# Substitutions in a minibinder against an NlpC/P60 family protein

The target is an NlpC/P60 family protein from Paraburkholderia.

Target sequence: MAGGQNIKTLCENHWARWKADCSGFLKAVAADLDITLTGDANSIIDTIGRAPWTQLGSDADKAVAYAGLGYLVVAGLKATHHGHVVIVMPGQSKPYPLAYWGRYGGVGRKNTAINFSWSHADLANVQYYAIKP

Starting binder sequence: QHGRYLTPSEIRALVNRLRREVGELERLRRRGEDVSAMQASLHDQLAAVDAQAMDAKEASDDPAAKAQYAADIRTLRRLGAEVLQ

Structure prediction before any mutation:
């Protein structure tokens, strides 16, 4: 799918530089799509929780479908010290969507199921957000 | 402060233990036991060891060490999928 492959290519292009920074990774990919995001992951989640972003709730299948239509799709969860955000890939959502992310204090992942990005307890609370570039 | 990176042998030892524990979970599941708490615990342990292995792999300059970390990461991800069944 052309739109989903375009965003995957942007993720590949930025991952090496931003693999240790979840909000930085998302900001860099978004900037290539002329979408300006600022601040840390918690601040970004507040921003994308509002218009013009589409709120997908906890619906992973819808998140994956939107990614397949070329939307920039973010999975996110706020946290007291550091929130976390990942970019959702098109395809199957089972058991969880594949995503790219940077990770503060370590190394993120490429095209990996998001259950490796959050604890089992947190996964039920993850929310999805989408915007058409 | 995070500690030093785990060596390939340290990661392999963790992977071997988790492989045995996932095997036990699968056995209990086949018997119809409620494994939900064990599933959550093993999932979190697998994800933690995956993160440590990935961090160690990225920090290493030794191709043989990187290859061993990569193999163990593949095992961890297969075990994670088995836990979620």
């Amino acid at each position: 799918m052309a739109g989903g492959q375009n965003i995957k290519t942007l993720c590949e292009n930025h991952w090496a530089r931003w693999k240790a920074d979840c909000s930085g990774f998302l900001k860099a990919v978004a900037a290539d799509l002329d979408i300006t995001l600022t601040g840390d992951a918690n601040s970004i989640i507040d921003t994308i929780g509002r218009a013009p972003w589409t709120q997908l709730g906890s619906d992973a299948d819808k998140a994956v479908a939107y990614a397949g239509l070329g939307y920039l799709v973010v999975a996110g969860l706020k946290a007291t010290h550091h929130g976390h955000v990942v970019i959702v890939m098109p395809g199957q959502s089972k058991p969880y969507p594949l995503a790219y992310w940077g990770r503060y204090g370590g190394v993120g992942r490429k095209n990996t199921a998001i259950n490796f990005s959050w604890s089992h307890a947190d996964l039920a609370n993850v929310q999805y957000y989408a915007i058409k570039p | 402060q995070h500690g030093r990176y785990l060596t390939p042998s340290e990661i392999r030892a963790l992977v071997n233990r988790l492989r045995r524990e996932v095997g036990e979970l699968e056995r209990l599941r086949r018997r119809g036991e409620d494994v939900s708490a064990m599933q959550a615990s093993l999932h979190d342990q697998l994800a933690a060891v995956d993160a440590q292995a990935m961090d160690a792999k990225e920090a290493s300059d030794d191709p043989a060490a990187k290859a061993q970390y990569a193999a163990d990461i593949r095992t961890l991800r297969r075990l994670g999928a088995e836990v979620l069944q």

All structures and effects on binding are computed predictions, untested by experiment.

## Mutant 1

Q: The binder's Gly3 sits in a loop with no lasting target contact. Would changing glycine 3 to arginine tighten or loosen the grip?

A: Neither, the prediction suggests. Arg3 also finds no steady partner, although the binder's Ala47 now meets target Phe116. The starting design remains the baseline, the best design so far.

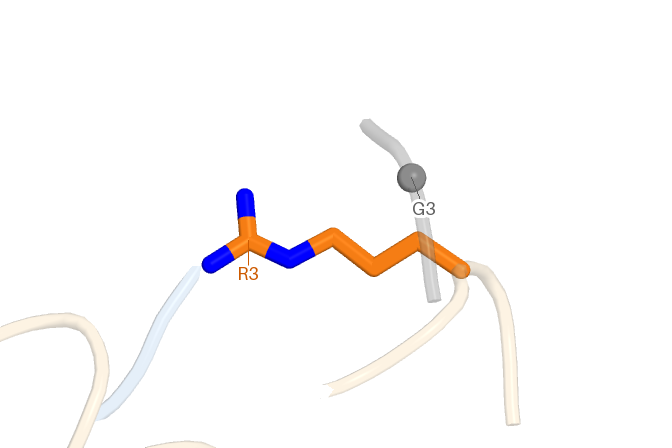
Glycine 3 (gray) to arginine (orange), with the old binder overlaid on the new pose and no target residue (blue in other close-ups) near enough to draw. In every panel, a dashed line is a polar contact in that particular model; some don't hold up in repeat predictions, and the text doesn't count them.

## Mutant 2

Q: Asp55, on binder helix 2, forms a salt bridge with target Arg103 and hydrogen-bonds to the Val107 backbone. Is aspartate 55 to glutamate a downgrade?

A: Yes, a predicted downgrade. The mutant cannot be placed reliably on the target. Since the charge is unchanged, glutamate's extra length may fit these polar contacts poorly.

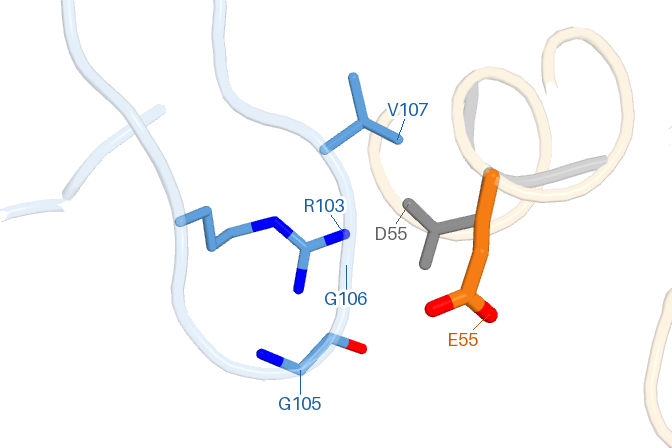
Aspartate 55 to glutamate, overlaid on the earlier pose near target Arg103 and Val107.

## Mutant 3

Q: Leu84, on binder helix 3, rests against target Pro95, Tyr96 and Asn115. Does leucine 84 to alanine make a stronger binder?

A: Yes, far stronger in the prediction, and this becomes the baseline. Ala84 touches only Tyr96, but binder His43 gains a hydrogen bond to the target's Trp118 backbone, and binder Ala47 meets target Phe116. The smaller side chain may let helix 2 seat better.

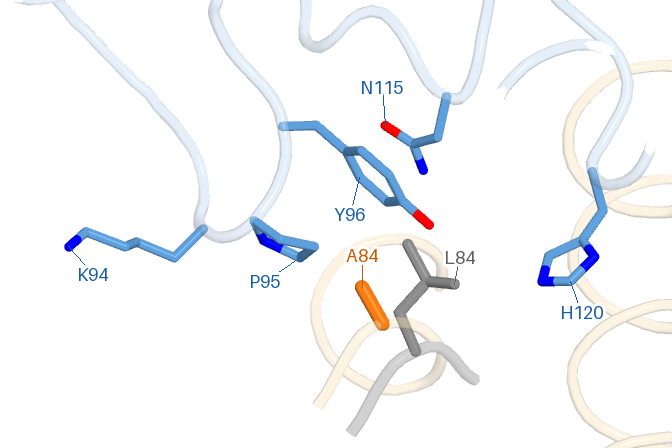
Leucine 84 to alanine, beside target Pro95, Tyr96 and Asn115.

## Mutant 4

Q: Binder Asp55 still holds target Arg103 and the Val107 backbone. Is aspartate 55 to lysine worth synthesizing for tighter binding?

A: No, it is predicted to bind far worse. No dependable pose emerges, plausibly because lysine brings a positive charge up to Arg103.

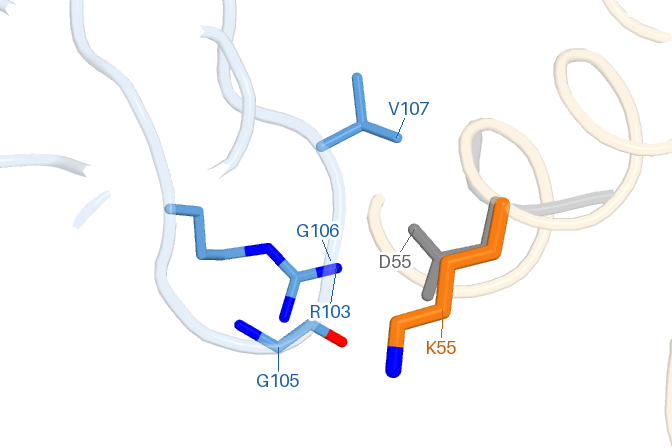
Aspartate 55 to lysine, overlaid on the earlier pose near target Arg103 and Val107.

## Mutant 5

Q: Ala47, on binder helix 2, touches target Phe116. Would alanine 47 to arginine tighten or loosen the grip?

A: Tighten it, as modelled, so the substitution is kept. Arg47 lies along target Phe116, Ser117, Trp118 and Ser119 and hydrogen-bonds to the Ser117 backbone. Its long chain probably covers surface that alanine cannot reach.

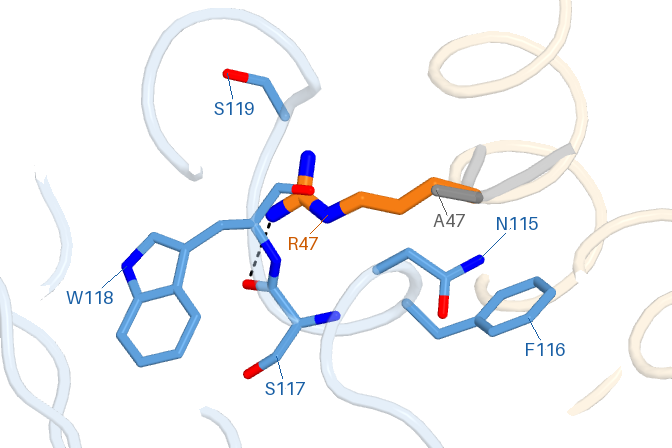
Alanine 47 to arginine, beside target Asn115 through Ser119.

## Mutant 6

Q: Asp44, on binder helix 2, hydrogen-bonds to the target's His120 backbone. Should aspartate 44 to leucine count as a downgrade?

A: Yes, a large predicted downgrade, with no trustworthy pose. Leucine's side chain cannot accept a hydrogen bond, so an anchor is probably lost.

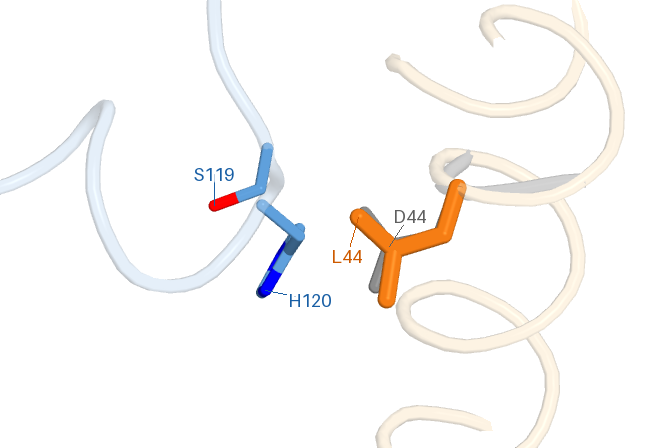
Aspartate 44 to leucine, overlaid on the earlier pose near target Ser119 and His120.

## Mutant 7

Q: Ala51, on binder helix 2, only grazes target Arg103 and Arg109. Does alanine 51 to glutamine strengthen binding?

A: No, computed binding is equivalent, and the baseline stands. Gln51 leans on Arg103 and hydrogen-bonds to it, while binder Asp55 loses its bond to the target's Val107 backbone. Gain and loss may cancel.

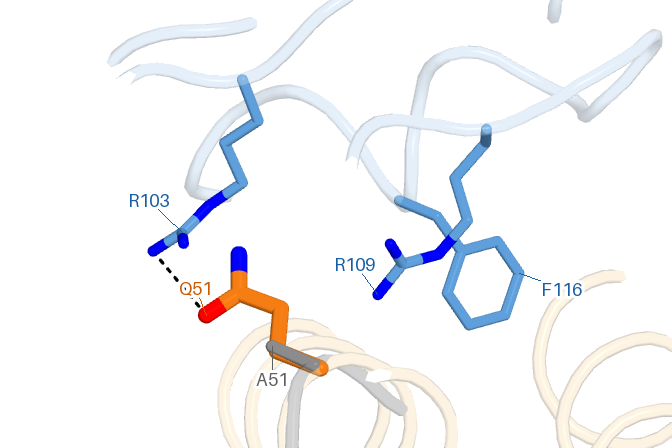
Alanine 51 to glutamine, beside target Arg103, Arg109 and Phe116.

## Mutant 8

Q: Arg77, on binder helix 3, touches target Thr112 and Phe116, hydrogen-bonds to that threonine, and lies near the target's similarly charged Arg109. Is arginine 77 to glutamate worth making?

A: Yes, likely worth it: predicted binding improves, giving a new baseline. Glu77 forms a salt bridge with Arg109. Turning repulsion into attraction seems to outweigh losing the old contacts and a backbone hydrogen bond from binder Asp50 to target Arg109.

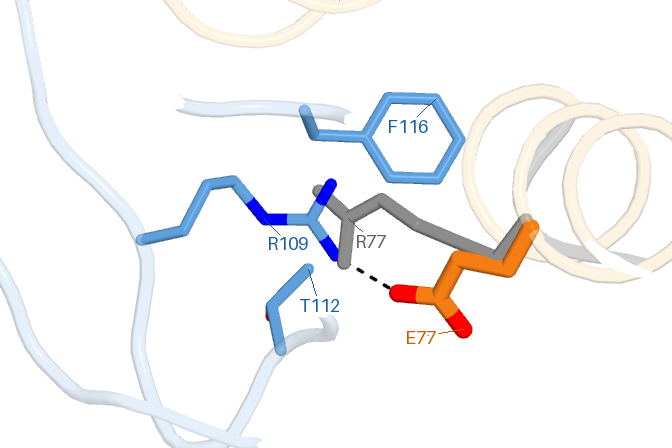
Arginine 77 to glutamate, beside target Arg109, Thr112 and Phe116.

## Mutant 9

Q: Binder Asp55 retains its links to target Arg103 and Val107. Would aspartate 55 to tyrosine tighten or loosen the hold?

A: Likely neither, by prediction, so aspartate stays. Tyr55 gives up both links and rests on target Gly106. Binder Asp50 and Met54 gain packing against target Arg109 and Trp15 respectively, while binder Arg47 nears the positive target Arg103. The new packing may compensate for the polar losses.

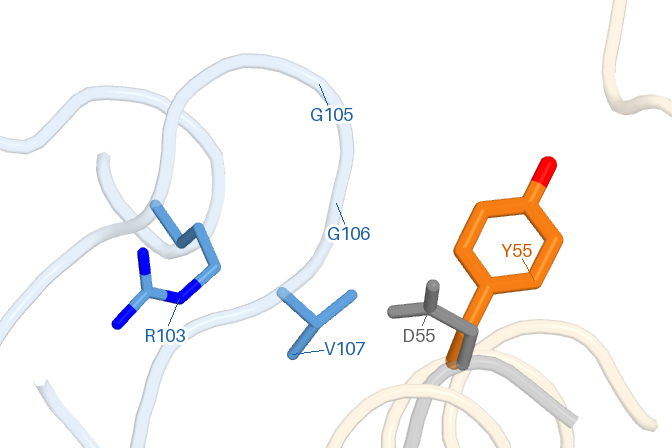
Aspartate 55 to tyrosine, beside target Arg103, Gly106 and Val107.

## Mutant 10

Q: Leu46, on binder helix 2, just brushes target Phe116. Is leucine 46 to arginine a step down from the baseline?

A: Yes, a steep one in the prediction. Yet Arg46 contacts Phe116 and hydrogen-bonds to the target's Asn115 backbone, and binder Arg47 adds bonds to the target backbone at Phe116 and Trp118. These contacts do not explain the decline.

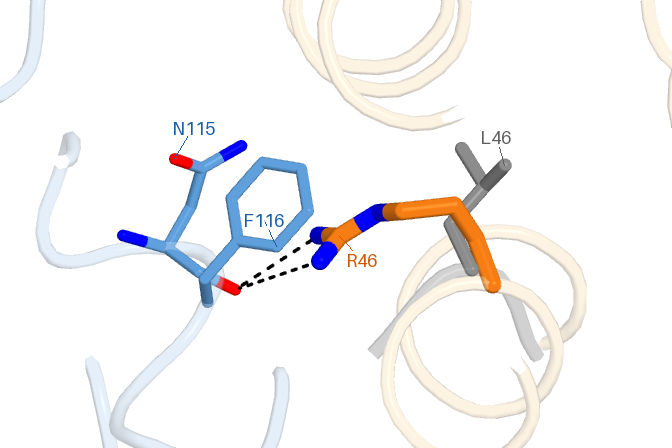
Leucine 46 to arginine, beside target Asn115 and Phe116.

## Mutant 11

Q: His43, on binder helix 2, hydrogen-bonds to the target backbone at Asn115, Trp118 and His120, and nestles against Asn115, Ser119 and His120. Does histidine 43 to arginine give a stronger binder?

A: No, a far weaker one, as modelled. Arg43 touches and hydrogen-bonds to target Tyr96 and His120, and the binder's Ala51 backbone bonds to target Arg103. Histidine's backbone bonds are gone, suggesting that its compact ring fits where arginine cannot.

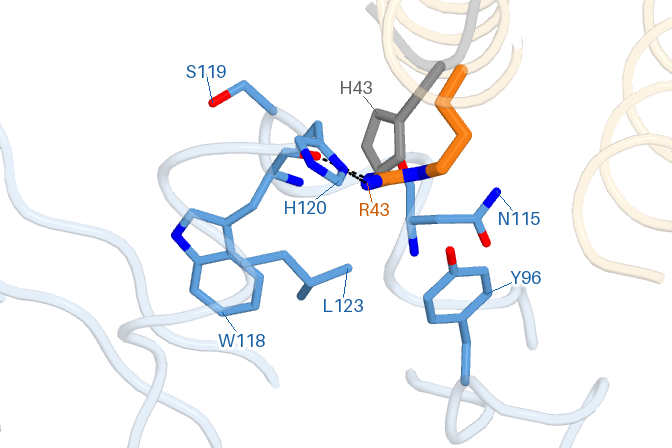
Histidine 43 to arginine, beside target Tyr96, Asn115, Trp118 and His120.

## Mutant 12

Q: With Glu77 in the baseline, binder Ala51 lightly touches target Arg103. Is alanine 51 to glutamine worth synthesizing now?

A: Probably not; predicted binding again looks unchanged. Gln51 lies against Arg103 without a hydrogen bond, which apparently adds little. Alanine stays.

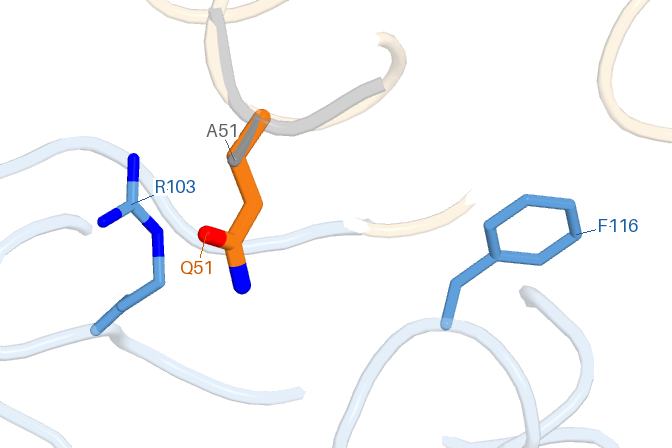
Alanine 51 to glutamine, beside target Arg103 and Phe116.

## Mutant 13

Q: Met54, on binder helix 2, leans on target Arg109. Would methionine 54 to alanine tighten or loosen the grip?

A: Neither is expected, and the baseline keeps methionine. Ala54 only skims target Val107 and Arg109, while binder Glu77 gains contact with target Phe116. Methionine's bulk seems dispensable.

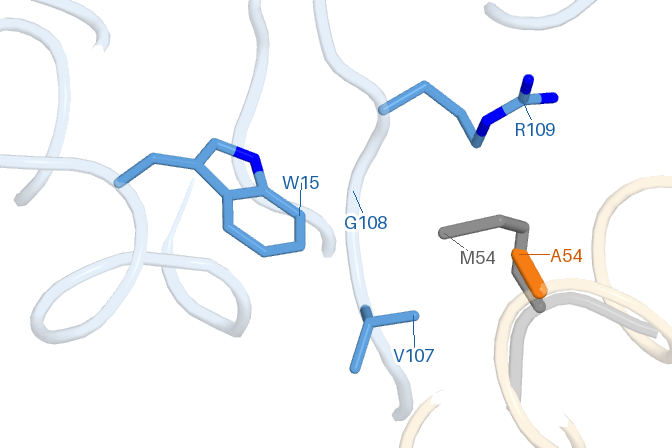
Methionine 54 to alanine, beside target Trp15, Val107 and Arg109.

## Mutant 14

Q: Binder Asp44 now touches target Ser119 as well as bonding to the His120 backbone. Is aspartate 44 to leucine a downgrade from this baseline?

A: Yes, again a large predicted downgrade. The pose is uncertain, as before, consistent with a need for aspartate's hydrogen bond.

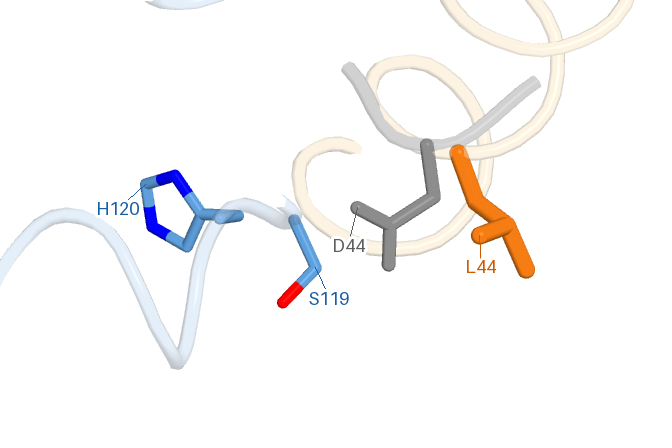
Aspartate 44 to leucine, with target Ser119 and His120.

## Mutant 15

Q: At the same binder position, against target Ser119 and His120, does aspartate 44 to tyrosine strengthen binding?

A: No, computed binding is far weaker. Tyr44 makes no persistent contact, and binder Arg47 loses its packing against target Ser117, though binder Gln39 reaches target His120. The bulky ring apparently cannot replace a short hydrogen-bond acceptor.

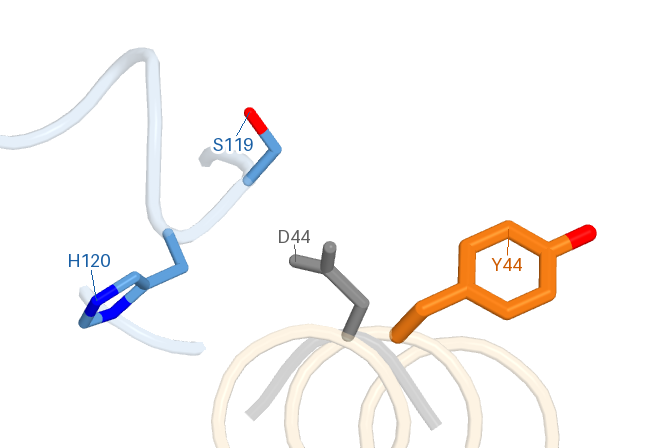
Aspartate 44 to tyrosine, with target Ser119 and His120.

## Mutant 16

Q: Asp50, on binder helix 2, forms a salt bridge with target Arg109 and touches Phe116. Is aspartate 50 to leucine worth making for a tighter hold?

A: No, it is expected to bind worse. Leu50 touches both target residues, but that packing probably cannot repay the lost salt bridge.

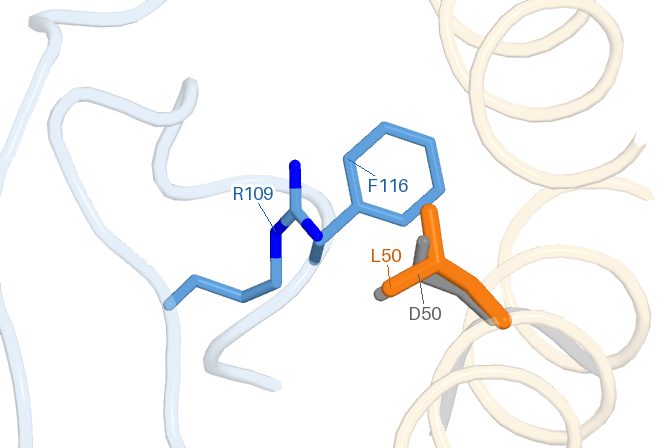
Aspartate 50 to leucine, beside target Arg109 and Phe116.

## Mutant 17

Q: At that same position, facing target Arg109 and Phe116, would aspartate 50 to phenylalanine tighten or loosen the grip?

A: Loosen it greatly, the prediction says. Phe50 presses against target Arg109, Thr112 and Phe116. The charge pair is again missing, and the larger ring may also crowd the site.

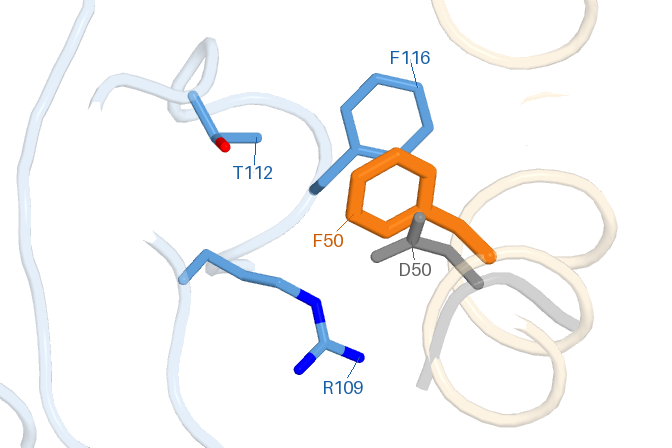
Aspartate 50 to phenylalanine, beside target Arg109, Thr112 and Phe116.

## What this target wants from a binder

The best design is mutant 8, which combines leucine 84 to alanine, alanine 47 to arginine and arginine 77 to glutamate. It is predicted to bind far better than the start, with a confidently modelled interface.

Final sequence: QHGRYLTPSEIRALVNRLRREVGELERLRRRGEDVSAMQASLHDQLRAVDAQAMDAKEASDDPAAKAQYAADIRTLERLGAEVAQ

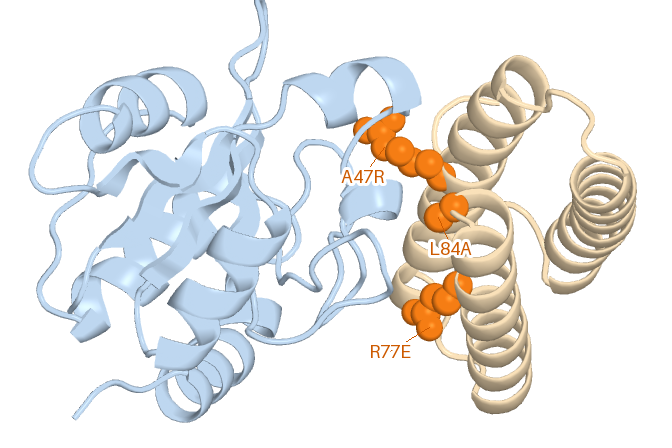
The final complex, with the target pale blue, the binder pale orange and side chains that differ from the start as orange spheres.

The predictions favor a binder whose helix 2 hydrogen-bonds to the target backbone between Asn115 and His120, using a compact histidine at 43, a short aspartate at 44 and a long arginine at 47. They also favor acidic binder residues, Asp50 and Glu77, around target Arg109, and a small side chain at binder position 84, next to target Tyr96.

Binder Asp55 suits target Arg103, although tyrosine does about as well. Binder positions 3, 51 and 54 are indifferent to the substitutions tried. Binder Ala40 touches target His120 and binder Glu58 pairs with target Lys19, but neither is varied here.

In the binder, the predictions argue against leucine or the aromatic replacements tried at 44 and 50, glutamate or lysine at 55, and arginine at 43 or 46, even where a substitution adds contacts.